A tryptophan on a strand of the target, an SMI1/KNR4 family protein from Streptomyces, marks a site shared with hydrophobic helix residues and polar loops. The binder is a 125-residue nanobody.

Target sequence: MTLRRSGPSCPVASAAFLSADETTAWFRAWTGNGDLNGDGFRVFGQDGTGGYAAFWLIRRGRALVEQPVVFLGSEGETGVVACNLAGFLWLLADGFGPWEAATSYEPDRVPRANRELTAIAEDFAPHLRASATAVTEQATREFPDFGDTIMELCR

Starting nanobody: QVQLQESGGGLVQPGGSLRLSCAASGFTDSIYAMGWFRQAPGKEREFVAASNLAFYYTNYADSVKGRFTISTDNAKNTVYLQMNSLNSGDTAVYYCAAKTTLGRDTSTPGKYDYWGQGTQVTVSS

Predicted starting complex, target first:
Amino acid sequence: MTLRRSGPSCPVASAAFLSADETTAWFRAWTGNGDLNGDGFRVFGQDGTGGYAAFWLIRRGRALVEQPVVFLGSEGETGVVACNLAGFLWLLADGFGPWEAATSYEPDRVPRANRELTAIAEDFAPHLRASATAVTEQATREFPDFGDTIMELCR
Amino acid sequence: QVQLQESGGGLVQPGGSLRLSCAASGFTDSIYAMGWFRQAPGKEREFVAASNLAFYYTNYADSVKGRFTISTDNAKNTVYLQMNSLNSGDTAVYYCAAKTTLGRDTSTPGKYDYWGQGTQVTVSS
Repeated sequence: MTLRRSGPSCPVASAAFLSADETTAWFRAWTGNGDLNGDGFRVFGQDGTGGYAAFWLIRRGRALVEQPVVFLGSEGETGVVACNLAGFLWLLADGFGPWEAATSYEPDRVPRANRELTAIAEDFAPHLRASATAVTEQATREFPDFGDTIMELCR
Repeated sequence: QVQLQESGGGLVQPGGSLRLSCAASGFTDSIYAMGWFRQAPGKEREFVAASNLAFYYTNYADSVKGRFTISTDNAKNTVYLQMNSLNSGDTAVYYCAAKTTLGRDTSTPGKYDYWGQGTQVTVSS
């Protein structure tokens, strides 16, 4: 999955999930906490800032596409950016990236909608169209404590 | 709506083993941790072990480290406590608990929203 370019950073994307070992090494490095493992995440992308986008496997027994999408930025930007894959695709279609969603970035001008990503979102979830703002607000309402909890795990 | 059902308690000799189970029913996506606590007669309820389901780590009370192991079966929404090398100090009612609020602290009883009825473990010669 390739993260779309939007906002101030160009995404750098992986075509595959990180391995379990790679995810654990990353999460330990990010948190500074060697007692953790990365098994609660499936990292599928990296944006141009070097931050990682991942599914957070909090909905036990549910399909991966139903799991929330989180962003863990290279400088500590942290948040749940969408409640599921459908929301994340519509966020991207609306011209927002995961960094912008996690930081509540307000661009100087309206981001341009992406026609290719809109087509993907319509094919995947045609009845769930939402603006980037609506997607991120819903994610924050459902998971208001994610960022604080991640920071409590650091060191 | 969430209900917790413990099983596996009983009478065992010192040095013996027991495996406790706790099945969650009525589960929602918001269970972030499950823990085991115990209460001996005349004592306060104390932390034994917890599994943080949101971030996939475990922690243990010092008195049980190396002897007890918590594990989970995600498909069955069940948490287990394997108790080995039991001694008389382990005699207590063991409670399963579920935490529906995110947070690092999994060892404080007041952070847990749902509790089972408890299962008695008695270590006696």

Every structure and binding outcome here is computed, not measured. Numbering runs sequentially along each chain and follows no antibody scheme.

Problem: Could you tell me whether F55I improves the starting nanobody's affinity?

Solution: No, predicted affinity drops. In CDR2, F55 nestles among target F41, W56, F146, T149, I150 and L153, whereas the isoleucine candidate has no reliable pose. A smaller, branched side chain probably cannot fill this hydrophobic pocket as the ring does.

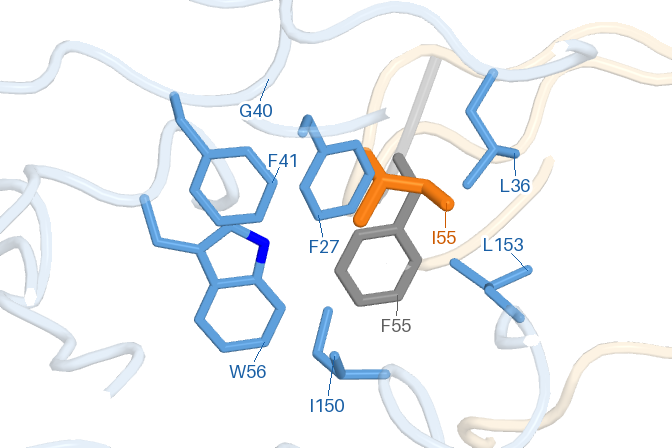
F55I is shown with the old side chain gray, the new one orange and target residues, including F41, W56, I150 and L153, blue. Dashes in these pictures mark polar contacts in a single prediction; a bond that most other predictions lack is treated as absent in the text.

Problem: Is L53P/F55A a gain or a loss for binding?

Solution: A predicted loss. Binder L53, also in CDR2, rests against target R60 and forms a backbone hydrogen bond to it. Proline restricts the backbone, and alanine removes the F55 ring. Either could explain why this candidate cannot be placed confidently.

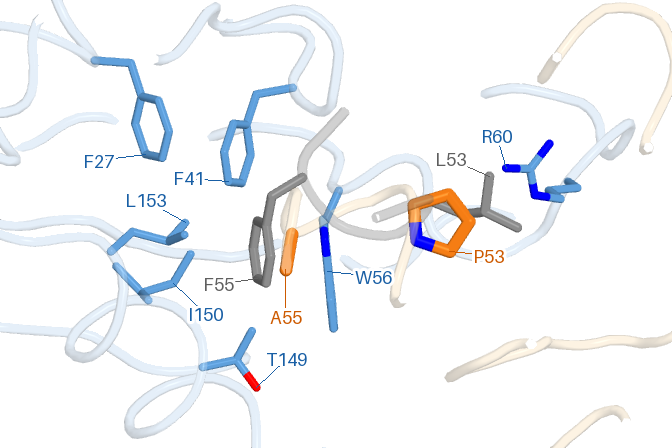
L53P/F55A appears with target residues including F41, W56, R60 and L153.

Problem: What is the expected binding outcome of Y32F?

Solution: Probably diminished binding. In CDR1, Y32 leans on target I58, and removing its hydroxyl leaves the pose uncertain. That group makes no modelled hydrogen bond to the target, so the contacts do not explain the loss.

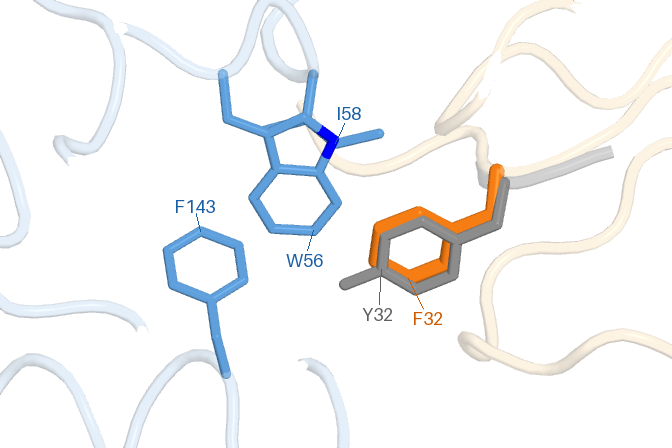
Y32F is drawn beside target W56, I58 and F143.

Problem: Would swapping the current lead for the L102I candidate improve binding?

Solution: No, a setback is predicted. In CDR3, L102 fits against target W56, D145, F146 and T149, but isoleucine yields no dependable pose. Both side chains are hydrophobic and equal in size, so the branch point probably matters.

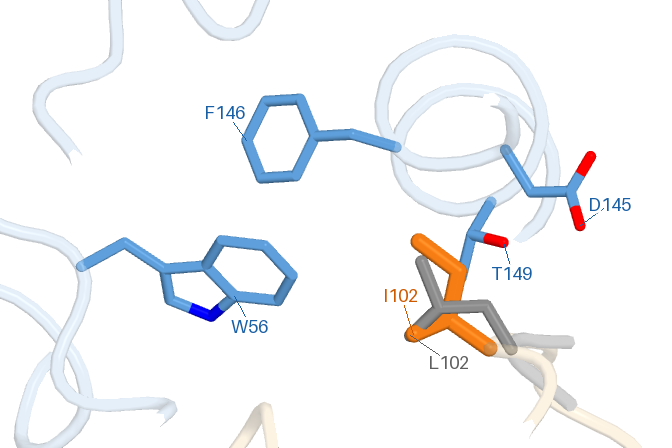
L102I is shown among target W56, D145, F146 and T149.

Problem: Is binding stronger or weaker with D29Y/Y56L?

Solution: Weaker, as modelled. Binder D29 forms a salt bridge with target R62. Binder Y56 lies over target D39 and G40, hydrogen bonds to R60 and makes a backbone hydrogen bond to N37. Removing both the charge and the phenol ring leaves no trustworthy pose, and the blame cannot be divided.

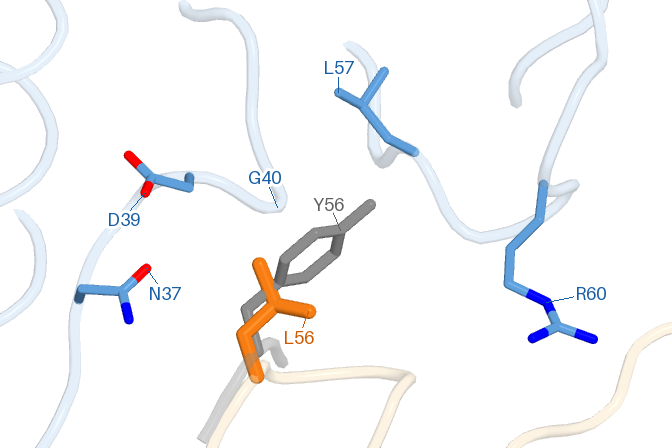
Y56L appears with target N37, D39, G40, L57 and R60.

Problem: Which label fits R104D: beneficial, detrimental or neutral?

Solution: Beneficial, by prediction. Like the arginine, this CDR3 aspartate touches target E152 and makes a backbone hydrogen bond to it, but it also reaches target L153. The added packing may outweigh having two negative charges close together. This candidate becomes the current lead.

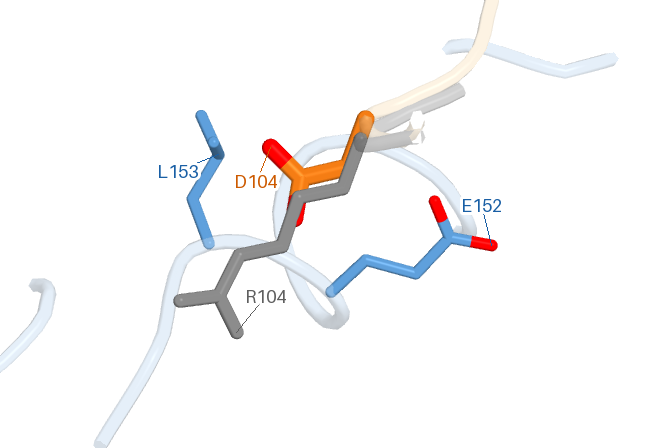
R104D is drawn beside target E152 and L153.

Problem: Does F27Y/G103S improve affinity over the current lead?

Solution: Yes, computed affinity improves. Binder position 27 has no lasting target contact before or after, and position 103 only grazes target T149 and E152 either way. Binder I31 gains a backbone hydrogen bond to target R60, suggesting an indirect adjustment of the loops. Both substitutions carry forward.

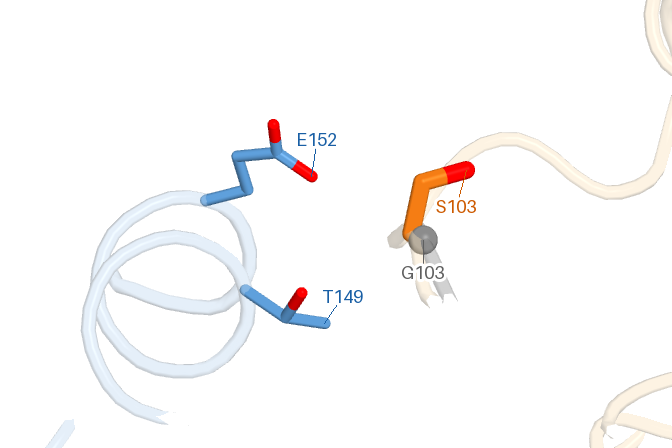
G103S is shown near target T149 and E152.

Problem: Would you call Y32V/F55N a gain or a loss?

Solution: A large predicted loss. The binder gives up one ring against target I58 and another in the hydrophobic pocket, and no convincing pose remains. Polar asparagine probably suits that pocket poorly, though valine may share the responsibility.

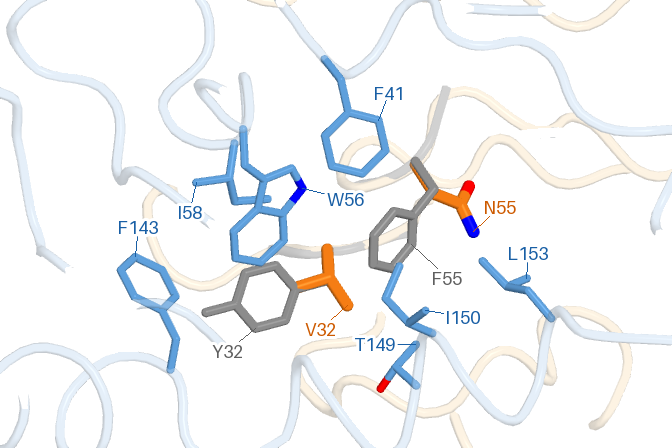
Y32V/F55N is laid onto the earlier design's pose, with target residues including F41, W56, I58 and L153.

Problem: What should we expect from T100V/G110E?

Solution: Binding is predicted to stay about the same. Neither CDR3 position consistently meets the target, with the old residues or the new. The current lead stays.

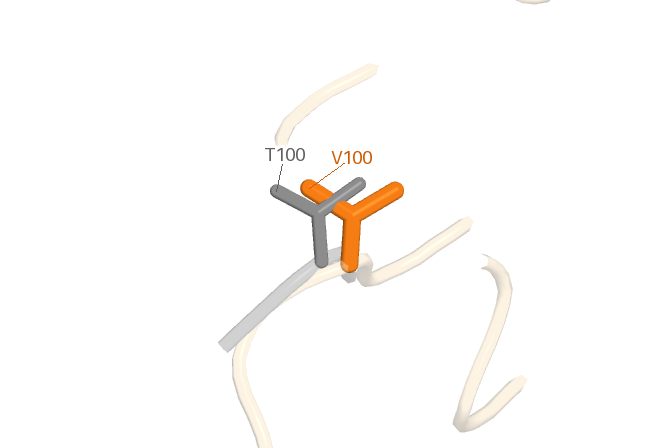
T100V is shown with no target residue close enough to draw.

Problem: Would the D104I/T106I candidate improve on the current lead?

Solution: Yes, a modelled improvement. Binder I104 lies against target E152 and L153, giving up the backbone hydrogen bond but removing a negative charge near E152. Binder position 106 has no steady contact in either form. Charge relief or an indirect effect on CDR3 could be responsible, and both substitutions are kept.

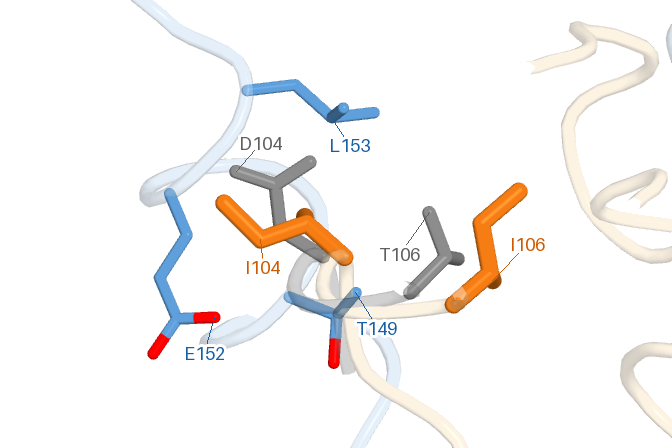
D104I/T106I appears with target T149, E152 and L153.

Problem: Which word suits binding with D29S/I104D: stronger or weaker?

Solution: Neither; the predictions are about equal. Binder position 29 loses its salt bridge to target R62 and merely brushes R60. Binder D104 regains the backbone hydrogen bond to target E152, along with the like-charge pairing, while binder Y57 picks up target L36. The current lead is retained.

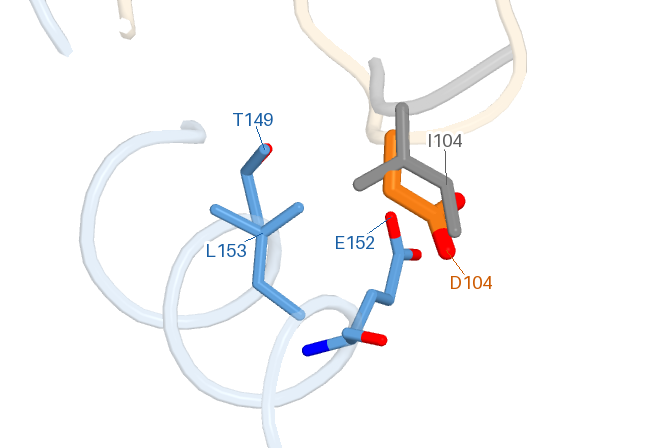
I104D is drawn with target T149, E152 and L153.

Problem: Is D29S alone beneficial, detrimental or neutral?

Solution: Neutral, as computed, and it is not adopted. Serine makes no stable target contact, so the salt bridge to target R62 seems dispensable. Together with the previous candidate, this suggests that aspartate and isoleucine serve similarly at binder position 104, and that T106I may have driven the earlier gain.

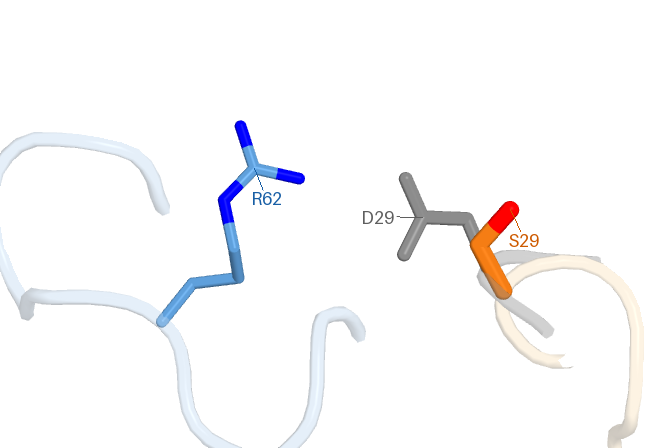
D29S is shown beside target R62.

Problem: Can you tell me whether S107T improves affinity?

Solution: No, predicted affinity is steady. Neither serine nor threonine holds a target contact at this CDR3 position, and the current lead is unchanged.

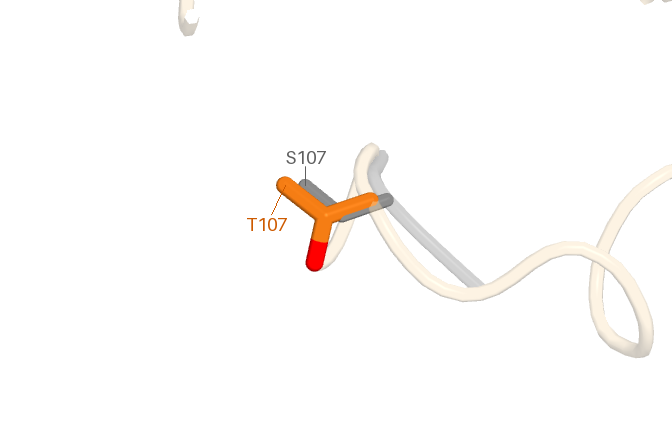
S107T appears with no target residue near enough to include.

Problem: Is the reversion Y27F a gain or a loss?

Solution: A computed gain. Neither ring engages the target steadily, but contacts shift elsewhere. Binder Y32 now meets target W56, and framework D73 gains a backbone hydrogen bond to target R60. Meanwhile the binder's D29 loses its salt bridge, F55 its packing with target W56, and N74 its packing with target R60. CDR1 may be settling differently. This candidate becomes the current lead, and it suggests that G103S was the useful half of F27Y/G103S.

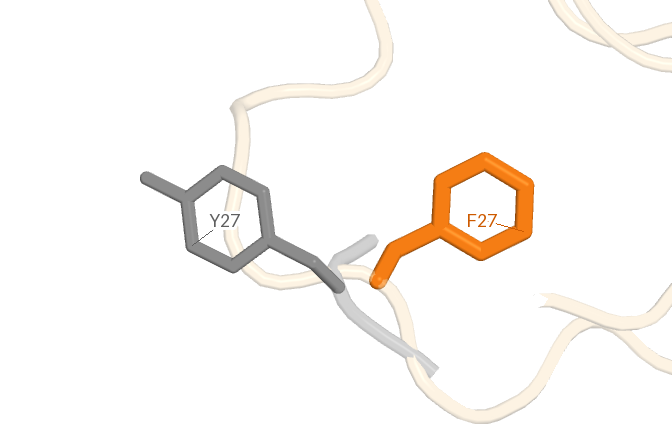
Y27F is shown with no target residue within drawing range.

Problem: What outcome is expected for Y56F?

Solution: Greatly diminished binding is predicted. The binder's ring still covers target D39 and G40, and the backbone bond to target N37 survives. However, the hydrogen bond to the backbone of target L57 disappears, as does the one from binder D73 to target R60. The hydroxyl probably anchors the binder to this target loop, and tyrosine stays.

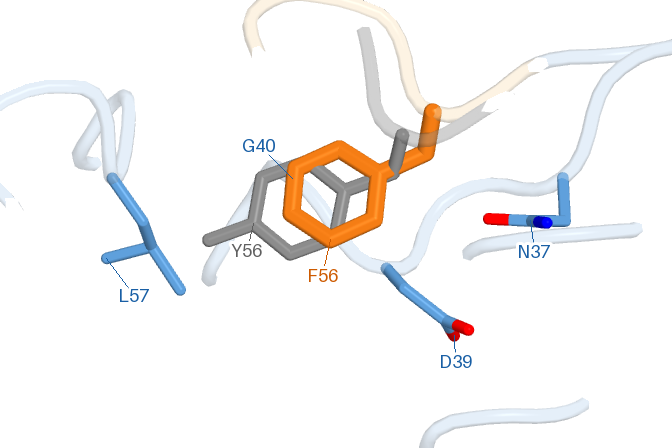
Y56F is drawn among target N37, D39, G40 and L57.

Problem: Would replacing the current lead with Y56I/I104S help?

Solution: No, it is a predicted setback. Binder I56 touches target N37 and G40 and keeps a backbone bond to N37, but loses target D39 and L57. The bond from binder D73 to target R60 also goes. Binder S104 hydrogen bonds to target E152 and still contacts L153. The missing tyrosine is a plausible cause, although the pair does not isolate it.

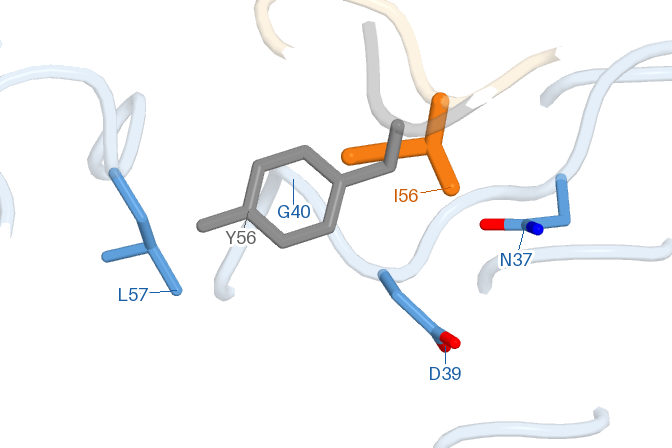
Y56I appears with target N37, D39, G40 and L57.

The best design overall is the lead produced by Y27F. It carries G103S/R104I/T106I relative to the start and is predicted to bind far better, with a confidently modelled interface.

Final nanobody: QVQLQESGGGLVQPGGSLRLSCAASGFTDSIYAMGWFRQAPGKEREFVAASNLAFYYTNYADSVKGRFTISTDNAKNTVYLQMNSLNSGDTAVYYCAAKTTLSIDISTPGKYDYWGQGTQVTVSS

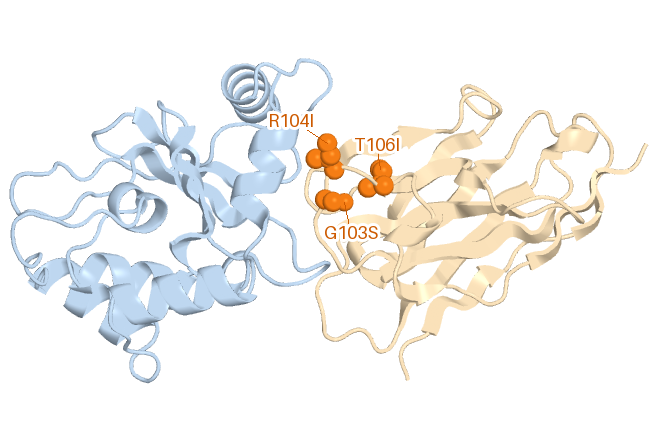
The whole final complex shows the target in pale blue and the binder in pale orange, with the G103S/R104I/T106I side chains as orange spheres.

The predictions favor a binder that fits the target's hydrophobic patch closely: phenylalanine at 55 among target F41, F146, T149, I150 and L153, leucine at 102 against target W56 and F146, and tyrosine at 32 against target W56 and I58. They also favor tyrosine at binder position 56, with its hydroxyl reaching the backbone of target L57. Hydrogen bonds from binder A54 to target W56, and from binder D73 and N74 to target R60, add to the modelled interface.

At binder position 104, isoleucine or aspartate, both reaching target L153, appears preferable to arginine, while S103 and I106 may help indirectly. Binder positions 29, 100, 107 and 110 tolerate some change. What the predictions discourage is shrinking the binder's F55 or making it polar, moving the branch of L102, and stripping the hydroxyl from Y32 or Y56.